Student: The target is the ribonuclease P protein component from Alistipes: MSQIEPATLPKSERLHSLAAVRRLFTDGDSGFVYPFRYNVFIESSTSPSVEVLFSVPKRNHKRANKRNLLRRRTKEAYRLNKSTLSAAAQAKGVSVDISFVYSTKEVLPYKTIANAVSKILAEIALRA

The starting binder is an antibody Fv: VH: EVQLVESGGGLVQPGGSLRLSCAASGFTYDGYNMHWVRQAPGKGLEWLGEIVELLGIADYADSVKGRFTISADTSKNTAYLQMNSLRAEDTAVYYCARRPDEPGQRAFLYWGQGTLVTVSS VL: DIQMTQSPSSLSASVGDRVTITCRASQDISYYLAWYQQKPGKAPKLLIYSASSLESGVPSRFSGSGSGTDFTLTISSLQPEDFATYYCQQTYTTPTTFGQGTKVEIK

Modelled complex:
Amino acid sequence: MSQIEPATLPKSERLHSLAAVRRLFTDGDSGFVYPFRYNVFIESSTSPSVEVLFSVPKRNHKRANKRNLLRRRTKEAYRLNKSTLSAAAQAKGVSVDISFVYSTKEVLPYKTIANAVSKILAEIALRA
Amino acid sequence: EVQLVESGGGLVQPGGSLRLSCAASGFTYDGYNMHWVRQAPGKGLEWLGEIVELLGIADYADSVKGRFTISADTSKNTAYLQMNSLRAEDTAVYYCARRPDEPGQRAFLYWGQGTLVTVSS
Amino acid sequence: DIQMTQSPSSLSASVGDRVTITCRASQDISYYLAWYQQKPGKAPKLLIYSASSLESGVPSRFSGSGSGTDFTLTISSLQPEDFATYYCQQTYTTPTTFGQGTKVEIK
């Protein structure tokens, strides 16, 4: 899998469609749990799923190695905490699109990132 | 304290151009979507478009598509509305507006004071 | 595009009256509806978001209800400062759209 990062939009690992990404940022619900701004879009689906976008804006972190580090920490936190949301989506018959946008200039440790990701996923699962 | 301040309004002839600015301050972080809304004298509110600052892409109402362009300079926390081929019906007070970052809250909590554009010969 | 229809377009009422304004969406918008108050020469002020959630600092005499396609703004006891025009807005999908407005006049 390529690790190429776009100039203005970080590489999506699961959310591929430009139309779906545009919809997520225009019609989704936004929220903030430090250090993340997040967006969520939920719709009824006969094939329930959860798809995610991880973004580390280049304007806040100009060095690619730092952006990759922060993305890896966020992705790992997501993998370890996604099961509750995945179960809720299946039970409710919905598909969920999520973006995690890292919105601080600080390079935060994994524990801080993981706590935020866990909180965001729990909040979304309650709404699903 | 969150503030939005529009500027750049004034008198312009039909067929002319004008650029409005919306300066944002008091936000804890940047990358918000900025919206433009106008109100003709004695009329209701009309959404014109939005820019998704993270993606650098904009959406427009059909009434202005092709004539108006929304852009942003995130280093200045400023959004712009470039208005071309202006017509008398574009006469209005122009507002910029933003949503808060709260789940399920999609309403425009933050508005600027508005700037008047008059298109007249 | 989703059309929002407000009713009535204007009304006159006395201080203390219960005032009800309705807004109907041309399709299901769930609870994604906002209400605004606007006084002459001023920007709109958010009153209600998500159909029924009262914005901070807004007097409790304002309330919102409804979901799907039919929504209501209620002012339980009209005050002189409530003279204004009221707008609904669907916030369900782009392009976001506003109702035509309801002008409330105090007798």
């Amino acid at each position: 899998m390529s690790q190429i990062e776009p100039a203005t939009l970080p590489k999506s690992e699961r959310l591929h469609s430009l139309a779906a990404v545009r919809r997520l940022f225009t019609d989704g619900d936004s929220g903030f749990v430090y250090p993340f701004r997040y967006n969520v879009f939920i719709e009824s689906s006969t094939s329930p799923s959860v798809e995610v976008l991880f973004s580390v804006p280049k304007r806040n972190h100009k060095r690619a190695n730092k952006r990759n580090l922060l993305r890896r920490r966020t992705k790992e936190a997501y993998r370890l905490n996604k099961s509750t949301l995945s179960a809720a989506a299946q039970a409710k018959g919905v598909s969920v699109d999520i973006s995690f946008v890292y919105s601080t200039k600080e390079v935060l440790p994994y524990k801080t990132i993981a706590n935020a990701v866990s909180k965001i996923l729990a909040e979304i699962a309650l709404r699903a | 304290e969150v503030q939005l301040v529009e500027s750049g309004g004034g008198l312009v002839q039909p067929g002319g151009s004008l650029r409005l600015s919306c300066a944002a301050s008091g936000f804890t972080y940047d990358g918000y979507n900025m919206h433009w809304v106008r109100q003709a004298p004695g009329k209701g509110l009309e959404w014109l478009g939005e820019i998704v600052e993270l993606l650098g892409i904009a959406d427009y109402a059909d009434s202005v598509k092709g004539r108006f362009t929304i852009s942003a300079d995130t280093s200045k926390n400023t959004a712009y509305l470039q208005m071309n081929s202006l017509r008398a019906e574009d006469t209005a007070v122009y507002y910029c507006a933003r949503r808060p970052d709260e789940p399920g809250q999609r309403a425009f909590l933050y508005w600027g004071q508005g700037t008047l554009v008059t298109v007249s010969s | 595009d989703i059309q929002m229809t407000q009713s009535p377009s204007s009304l006159s009422a006395s201080v203390g009256d219960r005032v009800t304004i309705t807004c109907r969406a041309s399709q299901d918008i769930s609870y994604y509806l906002a209400w605004y108050q606007q006084k002459p020469g001023k920007a709109p002020k958010l009153l209600i978001y998500s159909a029924s959630s009262l914005e901070s600092g807004v007097p409790s005499r304002f309330s919102g209800s409804g979901s799907g396609t039919d929504f209501t703004l209620t002012i339980s006891s009209l005050q002189p400062e409530d003279f204004a025009t009221y707008y609904c807005q669907q916030t369900y999908t782009t392009p976001t759209t506003f109702g035509q407005g309801t002008k409330v006049e105090i007798k």

Where do they meet?

Tutor: On target helices and strands that offer a hydrophobic patch around Phe25, the acidic Asp27 and Asp29, and the basic Arg22, Arg37 and Arg59. Numbering is sequential along each chain, not by an antibody scheme. All structures and binding effects here are computed, not measured.

Student: The first mutant changes heavy-chain arginine 106 to tyrosine. Is that an improvement or a regression?

Tutor: A large predicted regression. Arg106, in CDR-H3, forms a salt bridge with target Asp29 and a hydrogen bond to the backbone of target Asp27. The mutant cannot be placed reliably, so its contacts are unknown, but losing the positive charge is a plausible cause.

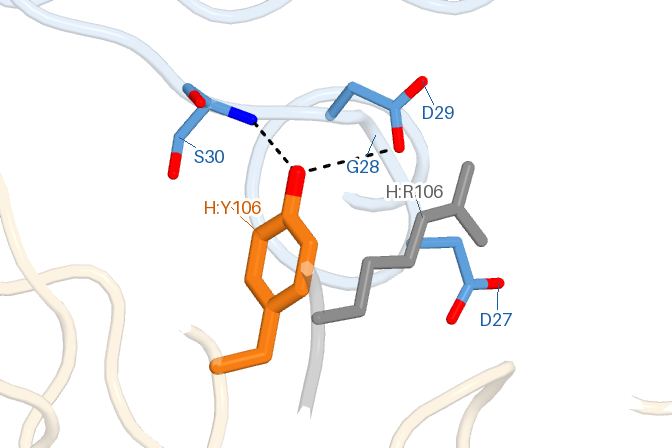
Heavy-chain arginine 106 to tyrosine, with the old side chain gray, the new one orange, and target Asp27, Gly28, Asp29 and Ser30 blue. Only one of the repeated predictions is pictured each time, with dashes for its possible hydrogen bonds; only those that persist from model to model count as bonds in the text.

Student: Up, down or flat: binding after heavy-chain aspartate 59 to tryptophan?

Tutor: Predicted to go far down. Tryptophan rests against target Arg22 and Thr26, but gives up this CDR-H2 aspartate's salt bridge to Arg22. Heavy-chain Ile57 and Ala58 also lose their contacts with that arginine. Bulk seems a poor substitute for the charge pair.

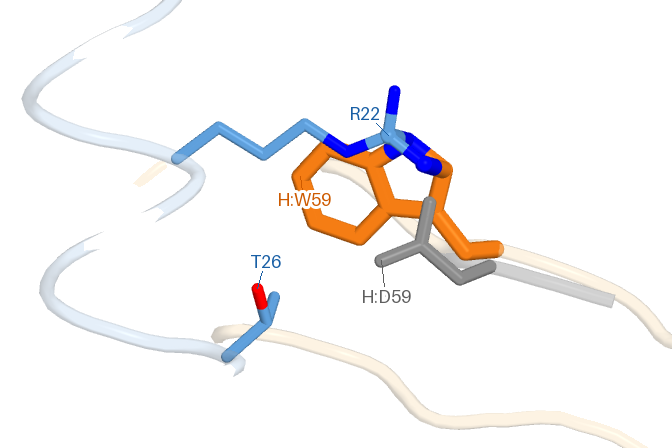
Heavy-chain aspartate 59 to tryptophan, beside target Arg22 and Thr26.

Student: Does heavy-chain valine 52 to phenylalanine undermine what the incumbent, our best design so far, does well?

Tutor: Yes, severely, in the prediction. Val52 in CDR-H2 sits against target Phe25, and no dependable arrangement emerges with phenylalanine. Both are hydrophobic, so I infer that the ring is too big for the space.

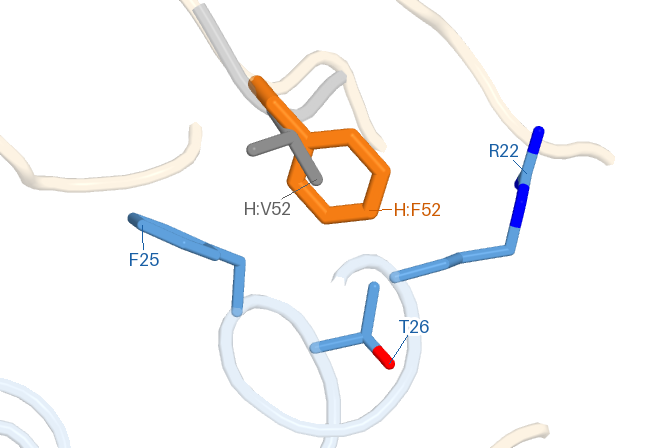
Heavy-chain valine 52 to phenylalanine, with the mutant overlaid on the earlier design's pose near target Arg22, Phe25 and Thr26.

Student: Does heavy-chain arginine 106 to isoleucine make the association less stable?

Tutor: Yes, it is expected to be much less stable, and the mutant's placement is uncertain. A hydrocarbon side chain can supply neither the salt bridge to target Asp29 nor the hydrogen bond to target Asp27, which may explain it.

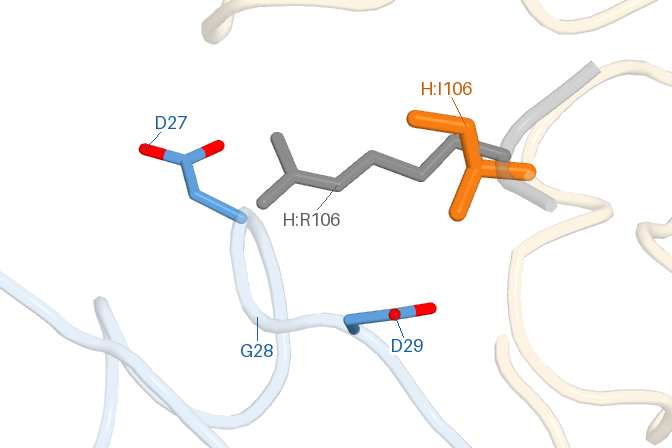
Heavy-chain arginine 106 to isoleucine, with target Asp27, Gly28 and Asp29.

Student: How would you describe the impact of heavy-chain alanine 58 to glutamine?

Tutor: Negligible, the prediction suggests. This CDR-H2 residue hydrogen-bonds to target Arg22 through its backbone, and glutamine does the same, so the side chain probably matters little. The incumbent keeps alanine.

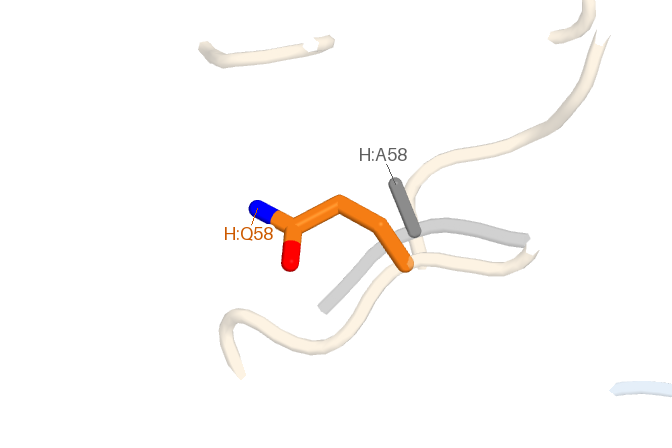
Heavy-chain alanine 58 to glutamine, with no target residue near enough to draw.

Student: Suppose I say light-chain threonine 94 to alanine would impair recognition. True?

Tutor: True, predicted recognition is impaired. Thr94 in CDR-L3 hydrogen-bonds to target Asp27 through both backbone and side chain. Alanine retains only the backbone bond, which points to the hydroxyl as a useful partner for the aspartate.

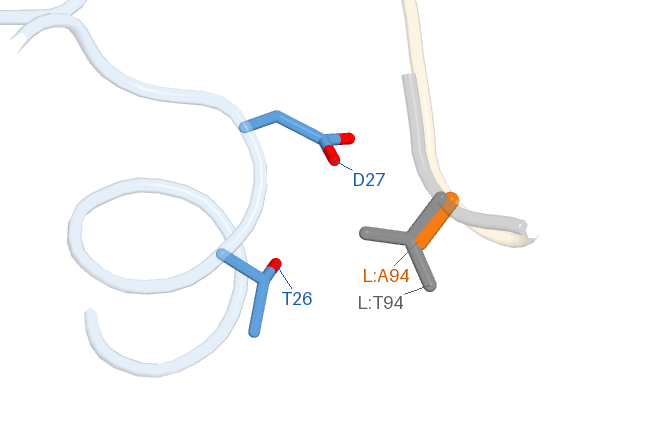
Light-chain threonine 94 to alanine, next to target Thr26 and Asp27.

Student: Is heavy-chain isoleucine 57 to glutamine an improvement or a regression?

Tutor: Neither; its computed binding is on par. In CDR-H2, packing against target Arg22 gives way to a hydrogen bond with it, perhaps an even trade, since arginine has both a hydrocarbon stem and a polar tip. Heavy-chain Tyr29 and Pro103 also reach target Ser103 and Arg127, respectively, without evident benefit. Isoleucine stays.

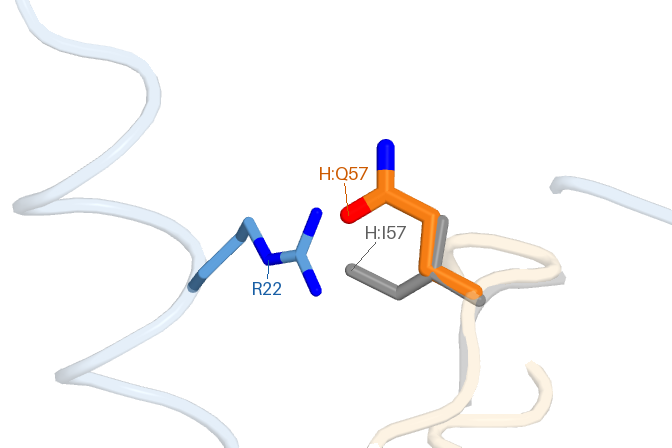
Heavy-chain isoleucine 57 to glutamine, alongside target Arg22.

Student: Does binding go up, down or stay flat with heavy-chain arginine 99 to threonine?

Tutor: Sharply down, as modelled. Arg99 reaches from CDR-H3 to hydrogen-bond with the backbone of target Thr26. Threonine makes no lasting contact with the target, presumably because it is too short.

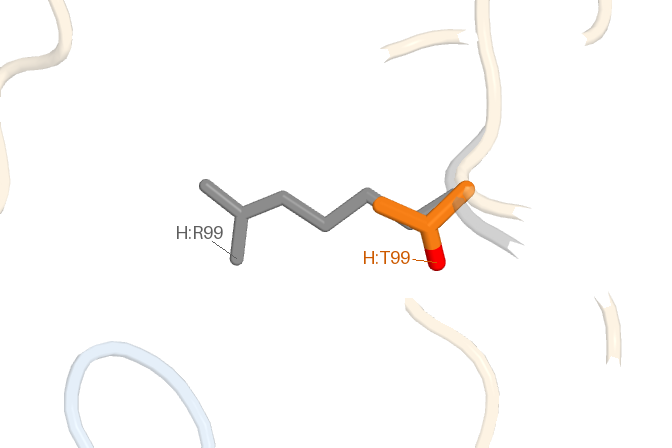
Heavy-chain arginine 99 to threonine, with the old binder overlaid on the new pose and no target residue close enough to show.

Student: Does heavy-chain glycine 31 to serine undermine the incumbent?

Tutor: No, it is predicted to keep pace. Gly31 in CDR-H1 only grazes target Arg37 and Arg59. Serine adds a hydrogen bond from its backbone to Arg37, but an extra bond need not bring a net gain, and the change is not kept.

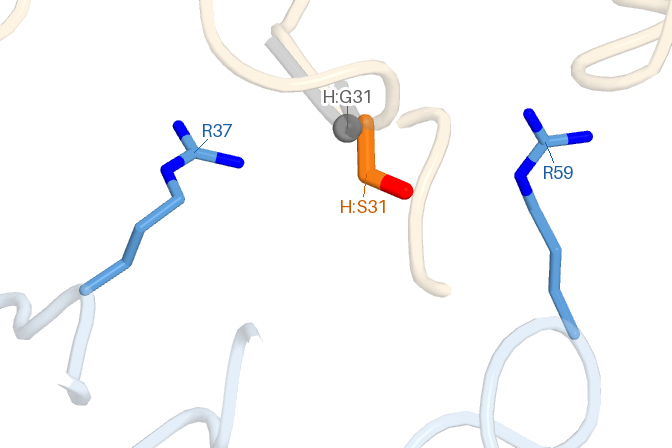
Heavy-chain glycine 31 to serine, near target Arg37 and Arg59.

Student: Is the association less stable with heavy-chain arginine 106 to asparagine?

Tutor: Yes, far less, by the prediction, and again there is no trustworthy bound structure. Asparagine can donate hydrogen bonds, but it is short and neutral. With aromatic, aliphatic and polar replacements all faring badly, target Asp27 and Asp29 appear to need arginine's charge, reach or both.

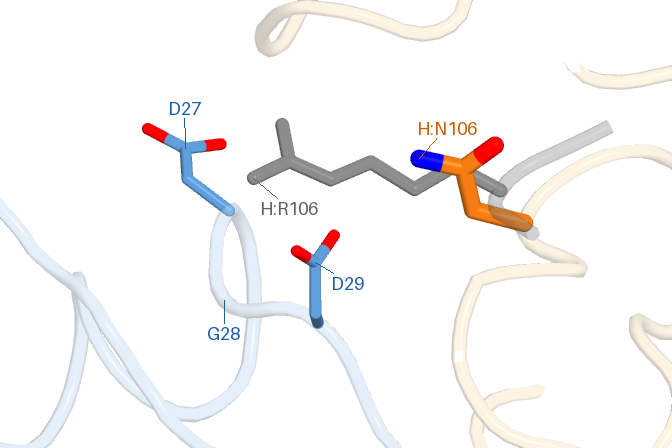
Heavy-chain arginine 106 to asparagine, shown with target Asp27, Gly28 and Asp29.

Student: What impact does heavy-chain glycine 31 to isoleucine have?

Tutor: Most likely positive: predicted binding improves, and this mutant becomes the incumbent. Glycine's faint contacts with target Arg37 and Arg59 give way to no persistent contact at all. Elsewhere, heavy-chain Tyr29 now meets target Ser103, and heavy-chain Pro103 meets target Ser30. A bulky, branched residue might shape the loop in a way serine does not, but the contacts leave the cause open.

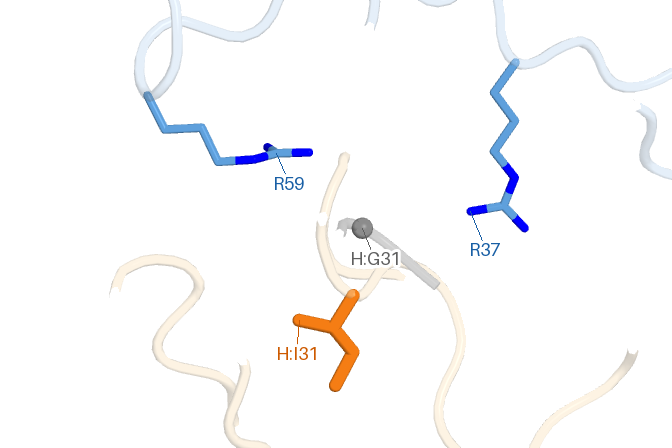
Heavy-chain glycine 31 to isoleucine, near target Arg37 and Arg59.

Student: With Ile31 in place, heavy-chain aspartate 30 to glycine would impair recognition. True?

Tutor: True, according to the prediction. Asp30 in CDR-H1 lies against target Arg59 and forms a salt bridge with it; glycine does neither. Target Ser30 gains a backbone-to-backbone hydrogen bond with heavy-chain Gly104 but loses heavy-chain Pro103. The missing charge pair is the likeliest cost.

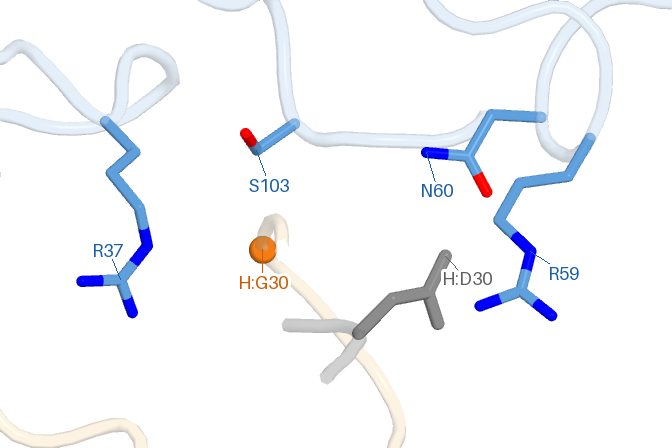
Heavy-chain aspartate 30 to glycine, with target Arg37, Arg59, Asn60 and Ser103.

Student: And heavy-chain aspartate 101 to glutamate: improvement or regression?

Tutor: A predicted regression. In the incumbent, this CDR-H3 aspartate just brushes target Ser30, Gly31, Phe32 and Arg37. Glutamate holds no stable contact, and heavy-chain Pro103 comes away from target Ser30. The charge is unchanged, so the extra length may be disturbing the loop's fit.

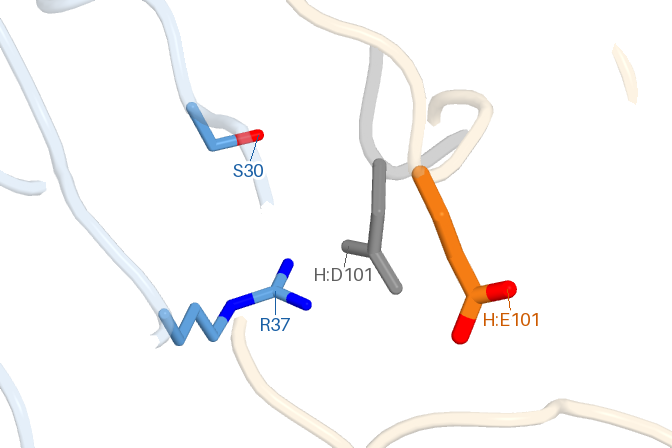
Heavy-chain aspartate 101 to glutamate, beside target Ser30 and Arg37.

Student: Up, down or flat after heavy-chain threonine 28 to aspartate?

Tutor: Up, in the prediction, so the change is carried forward. Thr28 in CDR-H1 skims target Phe32, while aspartate has no consistent partner. Heavy-chain Gly104 gains a hydrogen bond from its backbone to target Asp29, and heavy-chain Tyr29 loses target Ser103. Longer-range attraction to the target's arginines is possible, but no direct contact by the aspartate explains the gain.

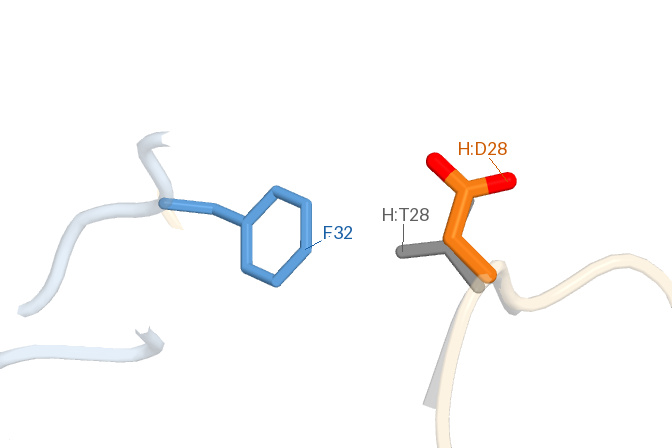
Heavy-chain threonine 28 to aspartate, next to target Phe32.

Student: Which design comes out best overall?

Tutor: The one carrying heavy-chain glycine 31 to isoleucine and threonine 28 to aspartate. It has a confidently modelled interface and is predicted to bind better than the start: VH: EVQLVESGGGLVQPGGSLRLSCAASGFDYDIYNMHWVRQAPGKGLEWLGEIVELLGIADYADSVKGRFTISADTSKNTAYLQMNSLRAEDTAVYYCARRPDEPGQRAFLYWGQGTLVTVSS VL: DIQMTQSPSSLSASVGDRVTITCRASQDISYYLAWYQQKPGKAPKLLIYSASSLESGVPSRFSGSGSGTDFTLTISSLQPEDFATYYCQQTYTTPTTFGQGTKVEIK

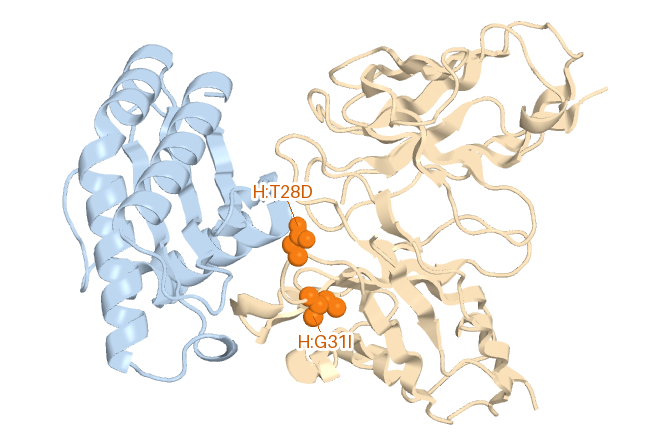
The whole final complex, with the target pale blue, the binder pale orange, and the changed heavy-chain side chains, Asp28 and Ile31, as orange spheres.

Student: So what does this target want from a binder?

Tutor: The predictions favor matched charges: heavy-chain Arg106 against target Asp29, and heavy-chain Asp59 and Asp30 against target Arg22 and Arg59, respectively. They also favor well-placed hydrogen-bond donors, with the long heavy-chain Arg99 reaching the backbone of target Thr26 and the hydroxyl of light-chain Thr94 meeting target Asp27.

Target Phe25 is covered by heavy-chain Val52, Leu54 and Leu55; the leucines are untested, but compact valine is much preferred to phenylalanine. Heavy-chain positions 57 and 58 each tolerate glutamine. The predicted gains lie at the edge of the interface, with aspartate at heavy-chain 28 and isoleucine at 31, and are probably indirect. The predictions argue against removing the charge pairs or those donors, putting large rings at heavy-chain 52 or 59, and lengthening heavy-chain Asp101.